The surface that the binder covered on its target, an HPt domain-containing protein from Flavobacteriaceae, was mostly helical, with aliphatic and aromatic side chains lying among charged ones. The binder was a nanobody of 122 residues. Every structure described here, and every gain, loss or lack of change, was estimated by computation rather than measured.

The target sequence was: MKEQPTVTEINKICGDNLNYRERLILVIKNELISEVEVYKKNISMENYIECAENVHKLKHKISVLGLEKSYELAVLFEQDLRNSDLKRKNDFDKILKSMLIFTSQL

The starting nanobody sequence was: QVQLVESGGGLVQAGGSLRLSCAASGRTDSIKIIGWFRQAPGKERDIVAAIFSFIDFIYYADSVKGRFTISRDNAKNTVYLQMNSLKPEDTAVYYCNAQYISSTTGEIASSWGQGTQVTVSS

Computed backbone of the complex, before any changes:
């Protein structure tokens, strides 16, 4: 079965505190959109060190959406980018698409 | 276990400042969220500011943005709420809350302090 984003970790951390949950979900939705746009811009400009910084920041969202295998891929892709290597870019972009679709439905 | 003790409340005139402290003890390295709530008479307890350490995010309620600052001193295991430009509407009991991972279950747990009164006179 393919790995899919979930709110399981969000619910775990927030518990019954609806204030925390509401604010965390909103931040994830809004920051993911802007962070993905910055990443795409840096990719198109071949600013690979900046891309690695973008991926580093995106790993927080990958983790909080429960994407454990995808987090491991993102760690490797961040390293690839610091060496101007794009071998994991297509797989990483699929992860981002899945996250954007999921968070749009929250 | 995480225990929280608030201090620093009191009576202050509008426009004044107070600094609240939340001293945390126990398994403080397991805290995922720590922050401040307040409850005015006849109102529900509502969030004021919080640190979401796992995602590098600090939240402020709109009513306090620009006036309140939450900060953390890891050496003292203390979270502060610096409250400037206080208004009568800020009058409430202020509570500290932490969400943390229990060492025995691996599940999230919540701790609240006893609260500290802040009264802002006009």
């Amino acid at each position: 079965m393919k790995e899919q984003p979930t709110v399981t970790e969000i619910n775990k951390i927030c518990g019954d505190n609806l204030n925390y949950r509401e604010r965390l979900i909103l931040v994830i939705k809004n920051e993911l959109i802007s962070e993905v746009e910055v990443y795409k811009k840096n990719i198109s400009m071949e600013n690979y060190i900046e891309c690695a910084e973008n991926v580093h920041k995106l790993k927080h969202k990958i983790s909080v959406l429960g994407l454990e295998k995808s987090y491991e891929l993102a760690v490797l892709f961040e390293q690839d980018l610091r060496n101007s290597d794009l071998k994991r870019k297509n797989d990483f972009d699929k992860i981002l698409k899945s996250m954007l679709i999921f968070t749009s439905q929250l | 276990q995480v225990q929280l003790v608030e201090s620093g409340g009191g009576l202050v005139q509008a426009g004044g400042s107070l600094r609240l402290s939340c001293a945390a003890s126990g398994r403080t390295d397991s805290i995922k969220i720590i922050g401040w709530f307040r409850q005015a008479p006849g109102k529900e307890r509502d969030i004021v500011a919080a640190i979401f350490s796992f995602i590098d995010f600090i939240y402020y309620a709109d009513s306090v943005k620009g006036r309140f600052t939450i900060s953390r001193d890891n050496a003292k295991n203390t979270v502060y709420l610096q409250m400037n430009s206080l208004k009568p509407e800020d009058t409430a009991v202020y509570y500290c809350n932490a969400q943390y991972i229990s060492s025995t279950t691996g599940e999230i747990a919540s701790s609240w302090g006893q609260g500290t009164q802040v009264t802002v006179s006009s």

Residues are numbered sequentially along each chain, without an antibody numbering scheme. All swaps were made in the binder, and their contact partners belong to the target. Each mutant was built on and compared with the working design, the best found up to that point, which at first was the starting nanobody.

The first mutant carried G106D in CDR3, where the glycine backbone had formed a hydrogen bond to target K12. It ranked about the same as the working design and was not kept. The aspartate only grazed K12, so an acid near this lysine brought no evident benefit, and losing the hydrogen bond no evident cost.

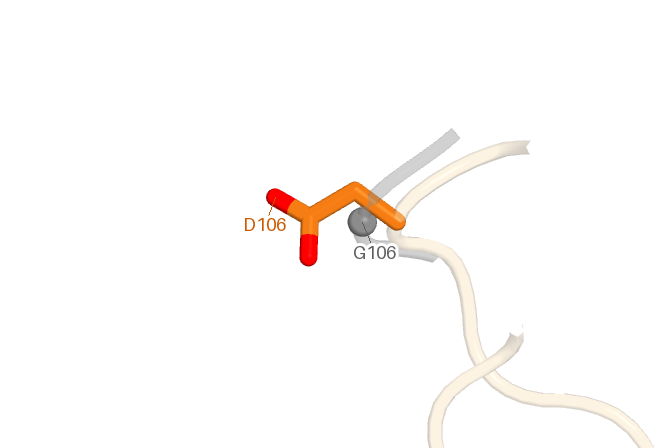
The G106D swap, with no target residue near enough to draw; in the close-ups, old side chains are gray, new ones orange and target residues blue. Dashes in these pictures mark polar contacts in a single prediction; the text follows the consensus of the predictions, so the two can differ.

F52N, F57Y and Y59I were made together in CDR2. F52 had rested against target Y20 and L24, F57 against V27, and Y59 had both lain along R23 and hydrogen-bonded to it. Predicted binding was far worse. The mutant could not be placed reliably on the target, perhaps because so much aromatic surface had gone, though no single swap could be blamed.

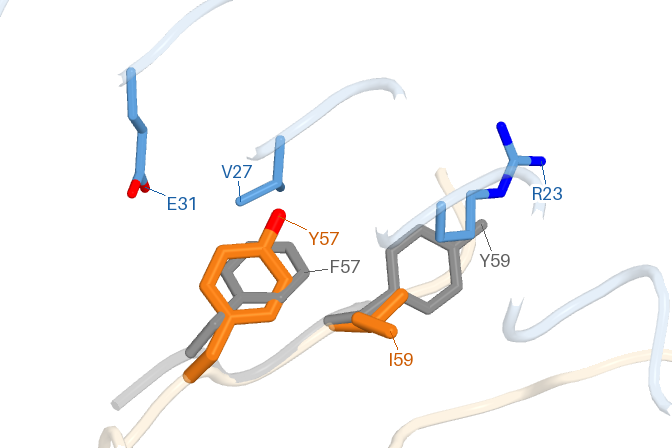
F57Y and Y59I, overlaid on the earlier pose, with target R23, V27 and E31.

Another mutant combined D56P, F57L and Y59E in CDR2 with N97R in CDR3. Besides the V27 and R23 contacts of F57 and Y59, this involved hydrogen bonds from D56 to target H60 and from N97 to target Y20. It ranked far worse. No dependable binding geometry emerged, so a glutamate that might have paired with R23 was not enough to offset the other changes.

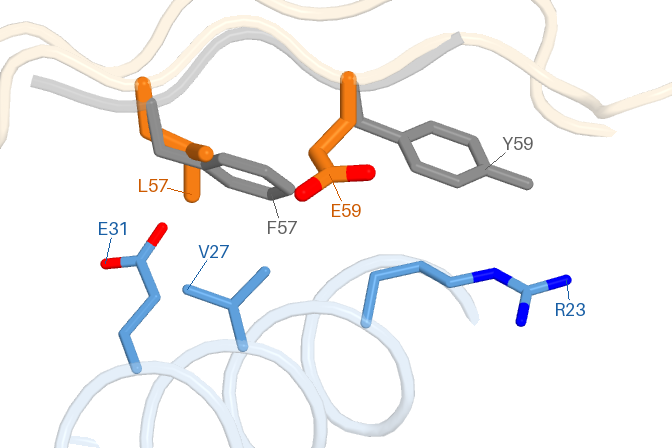
Y59E and F57L, overlaid on the earlier pose, with target R23, V27 and E31.

I33Y, F52L, F57I and I101A spanned all three CDRs. I33 had contacted target I13 and Y20, F52 and F57 had covered Y20, L24 and V27, and I101 had only brushed K12. The combination was predicted to bind far worse, and its position on the target was uncertain. Leucine and isoleucine preserved hydrophobicity, which suggested that shape also mattered, although the bulkier residue at 33 could equally have been responsible.

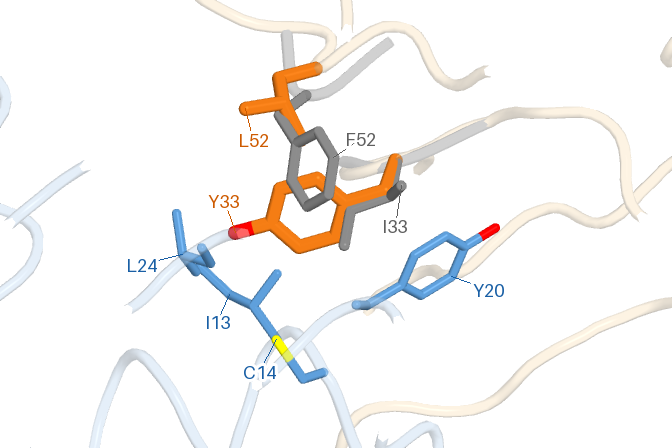
I33Y and F52L, overlaid on the earlier pose, with target I13, C14, Y20 and L24.

F52D on its own replaced the ring lying against target Y20 and L24 with a short acid. This mutant ranked far worse and had no trustworthy pose. The loss belonged to position 52 alone, and the likely reason was that aspartate could neither cover this hydrophobic patch nor be buried there cheaply.

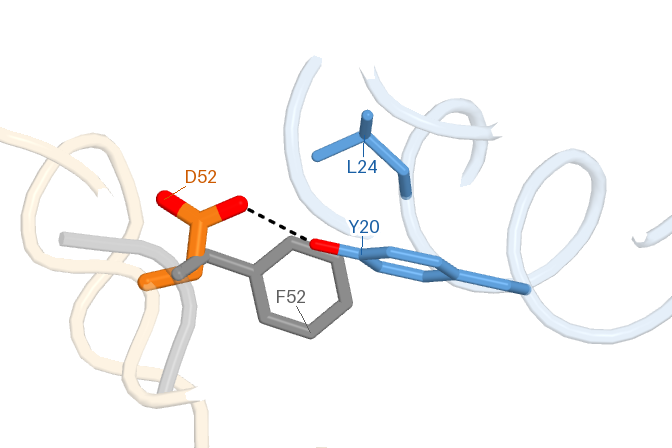
F52D with target Y20 and L24.

S30G removed the side chain of a CDR1 serine that had no persistent contact with the target. The ranking was essentially unchanged, and the working design stayed as it was. The glycine made no lasting contact either, consistent with a position outside the interface.

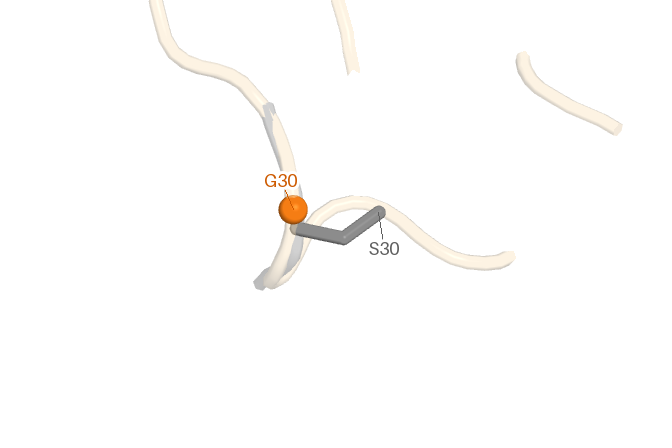
S30G, with no target residue close enough to be drawn.

I33Y was next joined by Y59D, I101Q and I108D. The original residues had met target I13 and Y20 (I33), R23 (Y59), K12 lightly (I101), and K12 and I13 (I108). The mutant was predicted to bind far worse, with no settled placement. Trading nonpolar surface for polar groups may have outweighed any attraction between the new acids and R23 or K12.

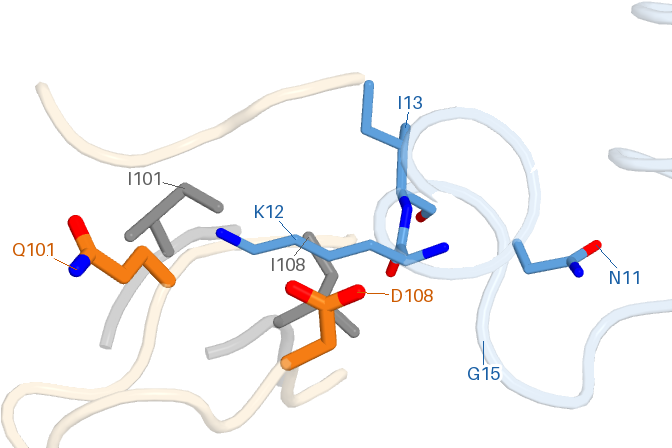
I108D and I101Q, overlaid on the earlier pose, with target N11, K12, I13 and G15.

Y59F deleted the hydroxyl from the tyrosine that hydrogen-bonded to target R23, and came with S103P and T104N at CDR3 positions that had no regular partner. The result ranked level with the working design and was set aside. F59 still lay against R23, while P103 and N104 remained unengaged. In this setting the ring appeared sufficient without the hydrogen bond.

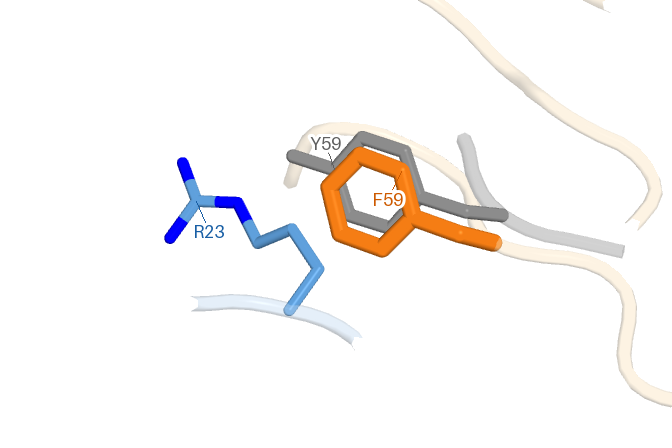
Y59F with target R23.

F54S, Y59N and N97D altered the CDR2 ring that covered target I13, L24 and V64, the tyrosine on R23, and the asparagine bonded to Y20. This mutant ranked worse. Its pose was too uncertain for contacts to be read, but the replacement of aromatic rings with small polar groups was a plausible cause.

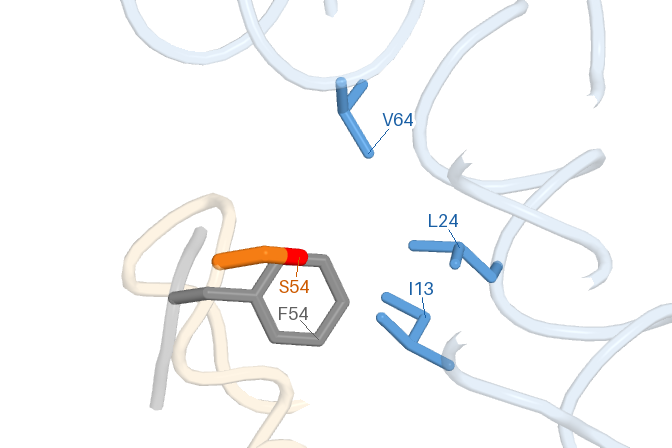
F54S with target I13, L24 and V64.

S30G, S103P and T104N were then combined with A109V in CDR3. None of the original residues had touched the target consistently. The mutant was predicted to bind better and became the working design, with all four swaps retained. The new residues made no steady contacts either, so the interface did not explain the gain. An effect on loop conformation was possible, and A109V, although the only untried swap, was not tested alone.

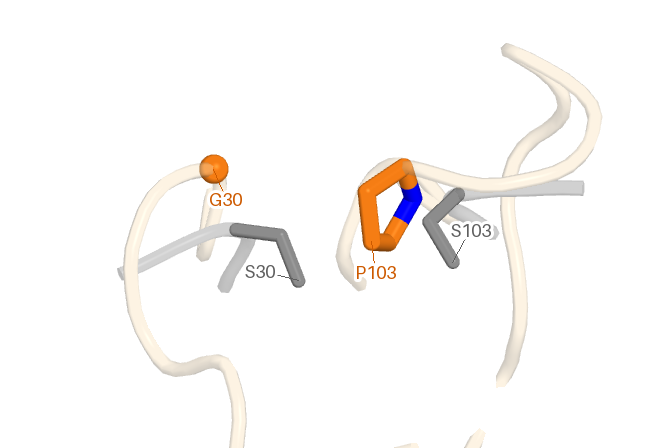
S30G and S103P, with no target residue close enough to be drawn.

On this background came I33V, F54E, D56Y and N97S. I33 had contacted target I13 and Y20, F54 the patch of I13, L24 and V64, and N97 Y20, while D56 now only skimmed H60. The mutant ranked worse. Y56 leaned on H60, S97 hydrogen-bonded to Y20 through the backbone, and binder G35, I47 and A50 gained contacts with Y20 or R23. However, V33 and binder I108 both lost target I13, and E54 sat near target E9. Uncovered hydrophobic surface and repulsion between the acids probably outweighed the additions.

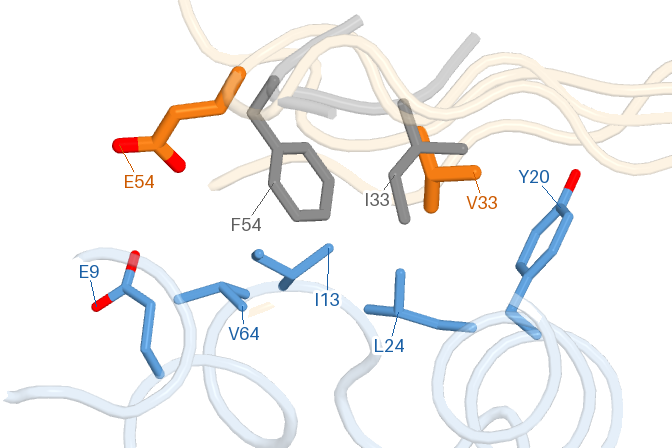
F54E and I33V with target E9, I13, Y20, L24 and V64.

Y59R alone exchanged the tyrosine lying along target R23 for another arginine. Binding was predicted to be far worse, and no reliable pose was found. Repulsion from R23 may have contributed, but the lost ring offered a broader explanation, since every mutant with a nonaromatic residue at 59 had fared poorly.

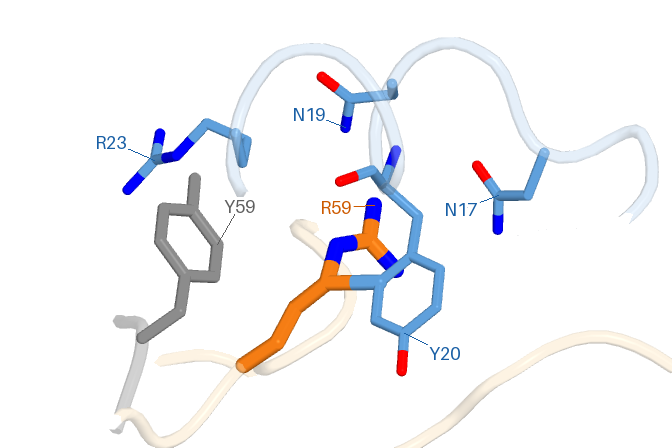
Y59R with target N17, N19, Y20 and R23.

Y59F was tried again, now with D29S in CDR1 and T105G in CDR3. Y59 still held target R23 through its ring and a hydrogen bond, whereas D29 and T105 had no stable partners. This mutant ranked far better and took over as the working design.

The nanobody had shifted on the target. F59 contacted both Y20 and R23, and G105 lightly touched S63, G66, E68 and Y71, though S29 remained unengaged. Binder framework residues D46 and I47 reached target N17, the former by a hydrogen bond. In exchange, binder I33 and F37 left Y20, K32 left I13, and E44 came near the like-charged target D16. Because Y59F had earlier been part of a neutral mutant, any benefit probably depended on its surroundings, perhaps on a CDR3 made more pliable by glycine.

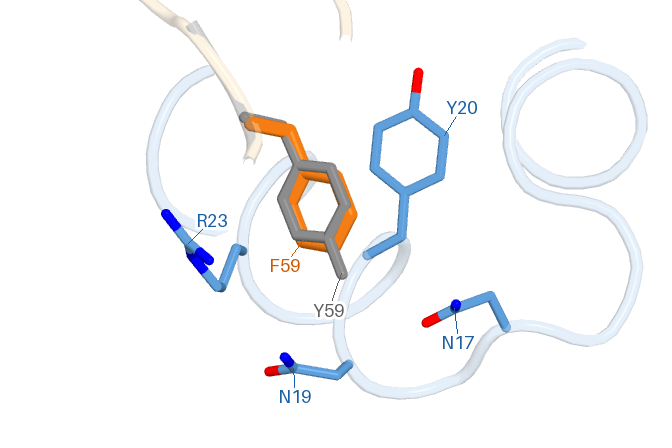
Y59F, with the old binder overlaid on the new pose, and target N17, N19, Y20 and R23.

N104G removed a CDR3 side chain that, in the shifted pose, touched and hydrogen-bonded to target E68. The mutant ranked better and was adopted as the working design. G104 made glancing contact with target S63, G66, L67, E68 and Y71, and the backbone of binder G106 gained a hydrogen bond to E68. Without the side chain, the loop could probably settle closer and use its main chain instead.

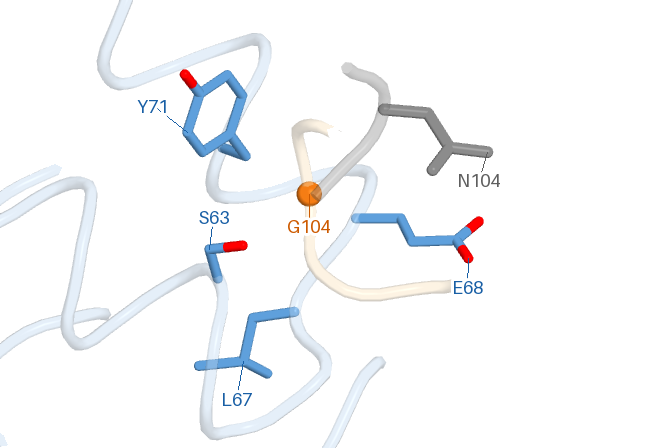
N104G with target S63, L67, E68 and Y71.

I55G, S102I and G106L followed. In CDR2, I55 had rested on target V27 and E31, while in CDR3, S102 and G106 had made backbone hydrogen bonds to S63 and E68, respectively. The mutant was predicted to bind far worse. G55 and I102 had no lasting contacts, and L106 touched E68 without the hydrogen bond. Binder Q99 gained I13, but F52 lost it, and binder D56 and Y60 lost backbone bonds to E31 and R23. Both loops seemed to have loosened, CDR2 through lost bulk and CDR3 through added bulk.

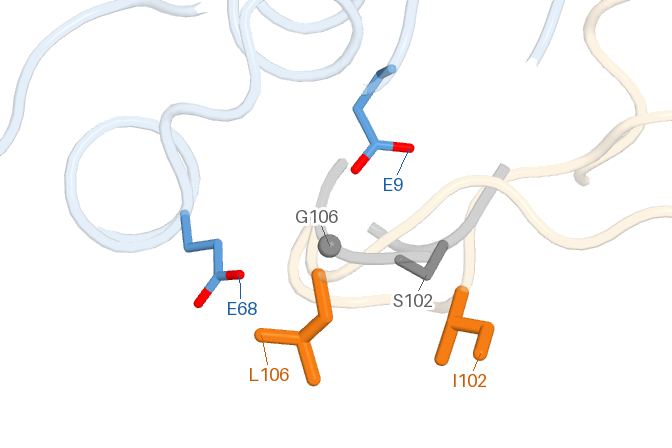
G106L and S102I with target E9 and E68.

F59Y was combined with P103S, G104S and G105P. F59 had contacted target Y20 and R23, P103 had lain on Y71, G104 had skimmed the surface around E68, and the G105 backbone had bonded to S63. The ranking was far worse. The pose moved, and none of the new CDR3 residues held a contact. Y59 regained its hydrogen bond to R23 and binder I33 and F37 returned to Y20, while the framework released N17 and F52 released I13. Proline probably suited the closely fitted loop poorly at 105, but its effect could not be separated from the others.

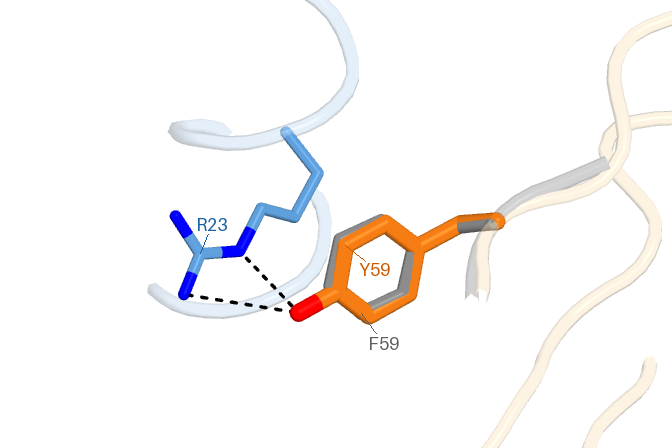
F59Y, with the old binder overlaid on the new pose, and target R23.

F59Y was also made alone, restoring only a hydroxyl to the ring that met target Y20 and R23. It was predicted to bind far worse. Y59 hydrogen-bonded to R23 but left Y20, and the nanobody shifted toward its earlier contacts, with binder K32 on I13 and I33 on Y20. Binder D46 and I47 lost N17, and F52 lost I13. This isolated the importance of F59 in the working design. The hydroxyl apparently favored the earlier arrangement, so that an added hydrogen bond came at the expense of a better overall fit.

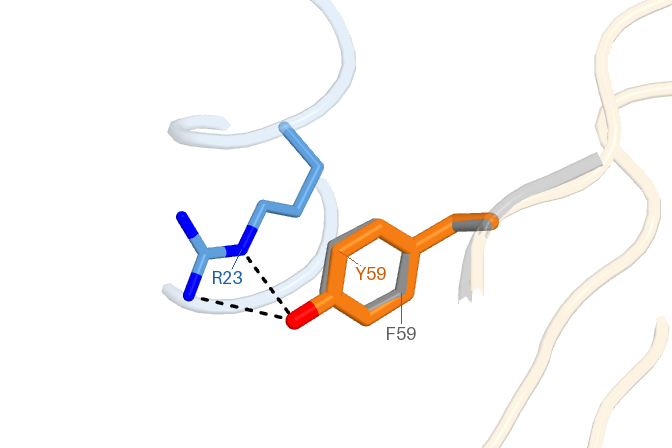
The single F59Y swap, with the old binder overlaid on the new pose, and target R23.

A further mutant joined F59Y to Q99N and P103S. F59 had covered target Y20 and R23, Q99 in CDR3 had only brushed K12 and I13, and P103 had contacted Y71. It ranked far worse. N99 touched Y20 and hydrogen-bonded to the backbone of target I13 and C14, and Y59 bonded to R23, but the pose shifted, S103 lost Y71, and the framework again left N17. The pattern resembled F59Y alone, suggesting that the new bonds could not compensate for the tyrosine.

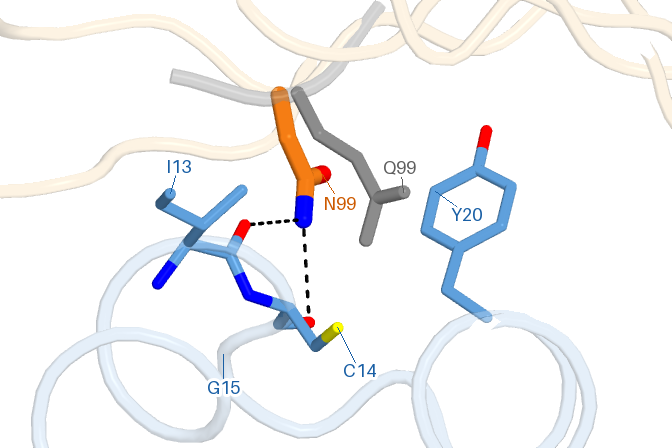
Q99N, with the old binder overlaid on the new pose, and target I13, C14, G15 and Y20.

K32R, F54N and F57H changed a CDR1 lysine that grazed target H60, the ring now on H60 and V64, and the ring now spanning Y20, R23, L24 and V27. Predicted binding was far worse, and the mutant could not be positioned with confidence. The more polar residues at 54 and 57 probably covered the helical surface poorly, although neither was tested separately.

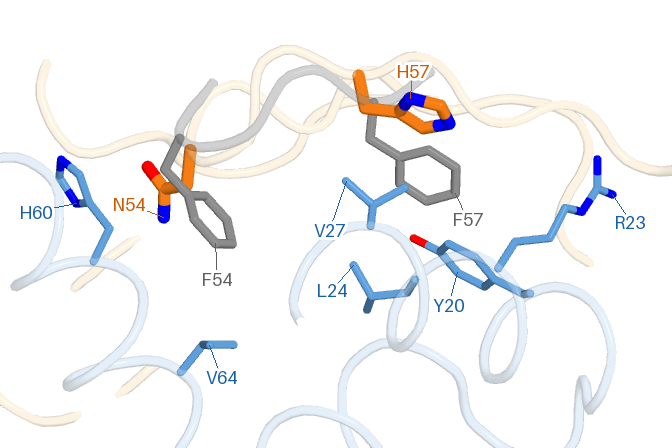
F57H and F54N, overlaid on the earlier pose, with target Y20, R23, L24, V27, H60 and V64.

The best design overall was the working design established by N104G. It differed from the start by D29S, S30G, Y59F, S103P, T104G, T105G and A109V, ranked far better, and had a confidently predicted interface.

Its sequence was: QVQLVESGGGLVQAGGSLRLSCAASGRTSGIKIIGWFRQAPGKERDIVAAIFSFIDFIFYADSVKGRFTISRDNAKNTVYLQMNSLKPEDTAVYYCNAQYISPGGGEIVSSWGQGTQVTVSS

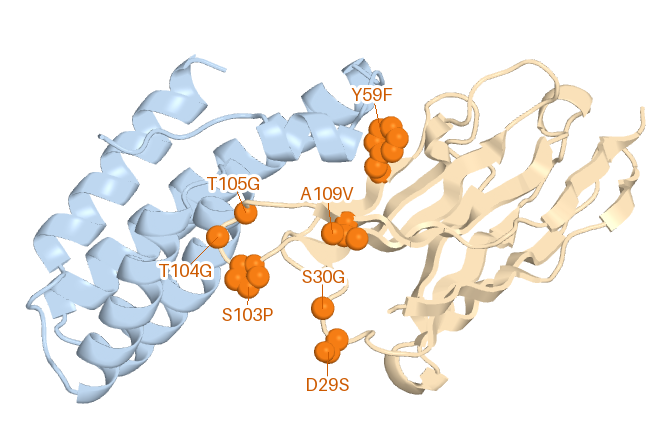
The whole final complex, with the target in pale blue, the binder in pale orange and the side chains that differ from the start as orange spheres.

On this target, the predictions favored a hydrophobic, largely aromatic CDR2. Binder F52 covered target I13, Y20 and L24, F54 covered H60 and V64, and F57 and F59 shared Y20 and R23, with F57 extending to L24 and V27. Single swaps supported phenylalanine at 52 and 59, whereas the evidence for 54 and 57 came from combinations. Isoleucines completed the nonpolar surface, with I33 and I108 on target I13, I47 on Y20 and I55 on V27. Polar support came from binder D46 at target N17, backbone bonds from D56 to E31 and from Y60 to R23, and a salt bridge between D62 and R23, although binder K65 also lay near that arginine.

In CDR3, the predictions favored a compact loop that bound through its backbone, with S102 and G105 bonded to target S63, G106 bonded to E68, P103 against Y71 and glycine at 104. They disfavored an acid at 52, arginine at 59 and, once the pose had shifted, tyrosine at 59. Less certainly, because those swaps came in groups, they disfavored polar replacements for the other CDR2 rings, an acid near target E9, and bulky or rigid substitutes for the small residues at 102 and 104 to 106.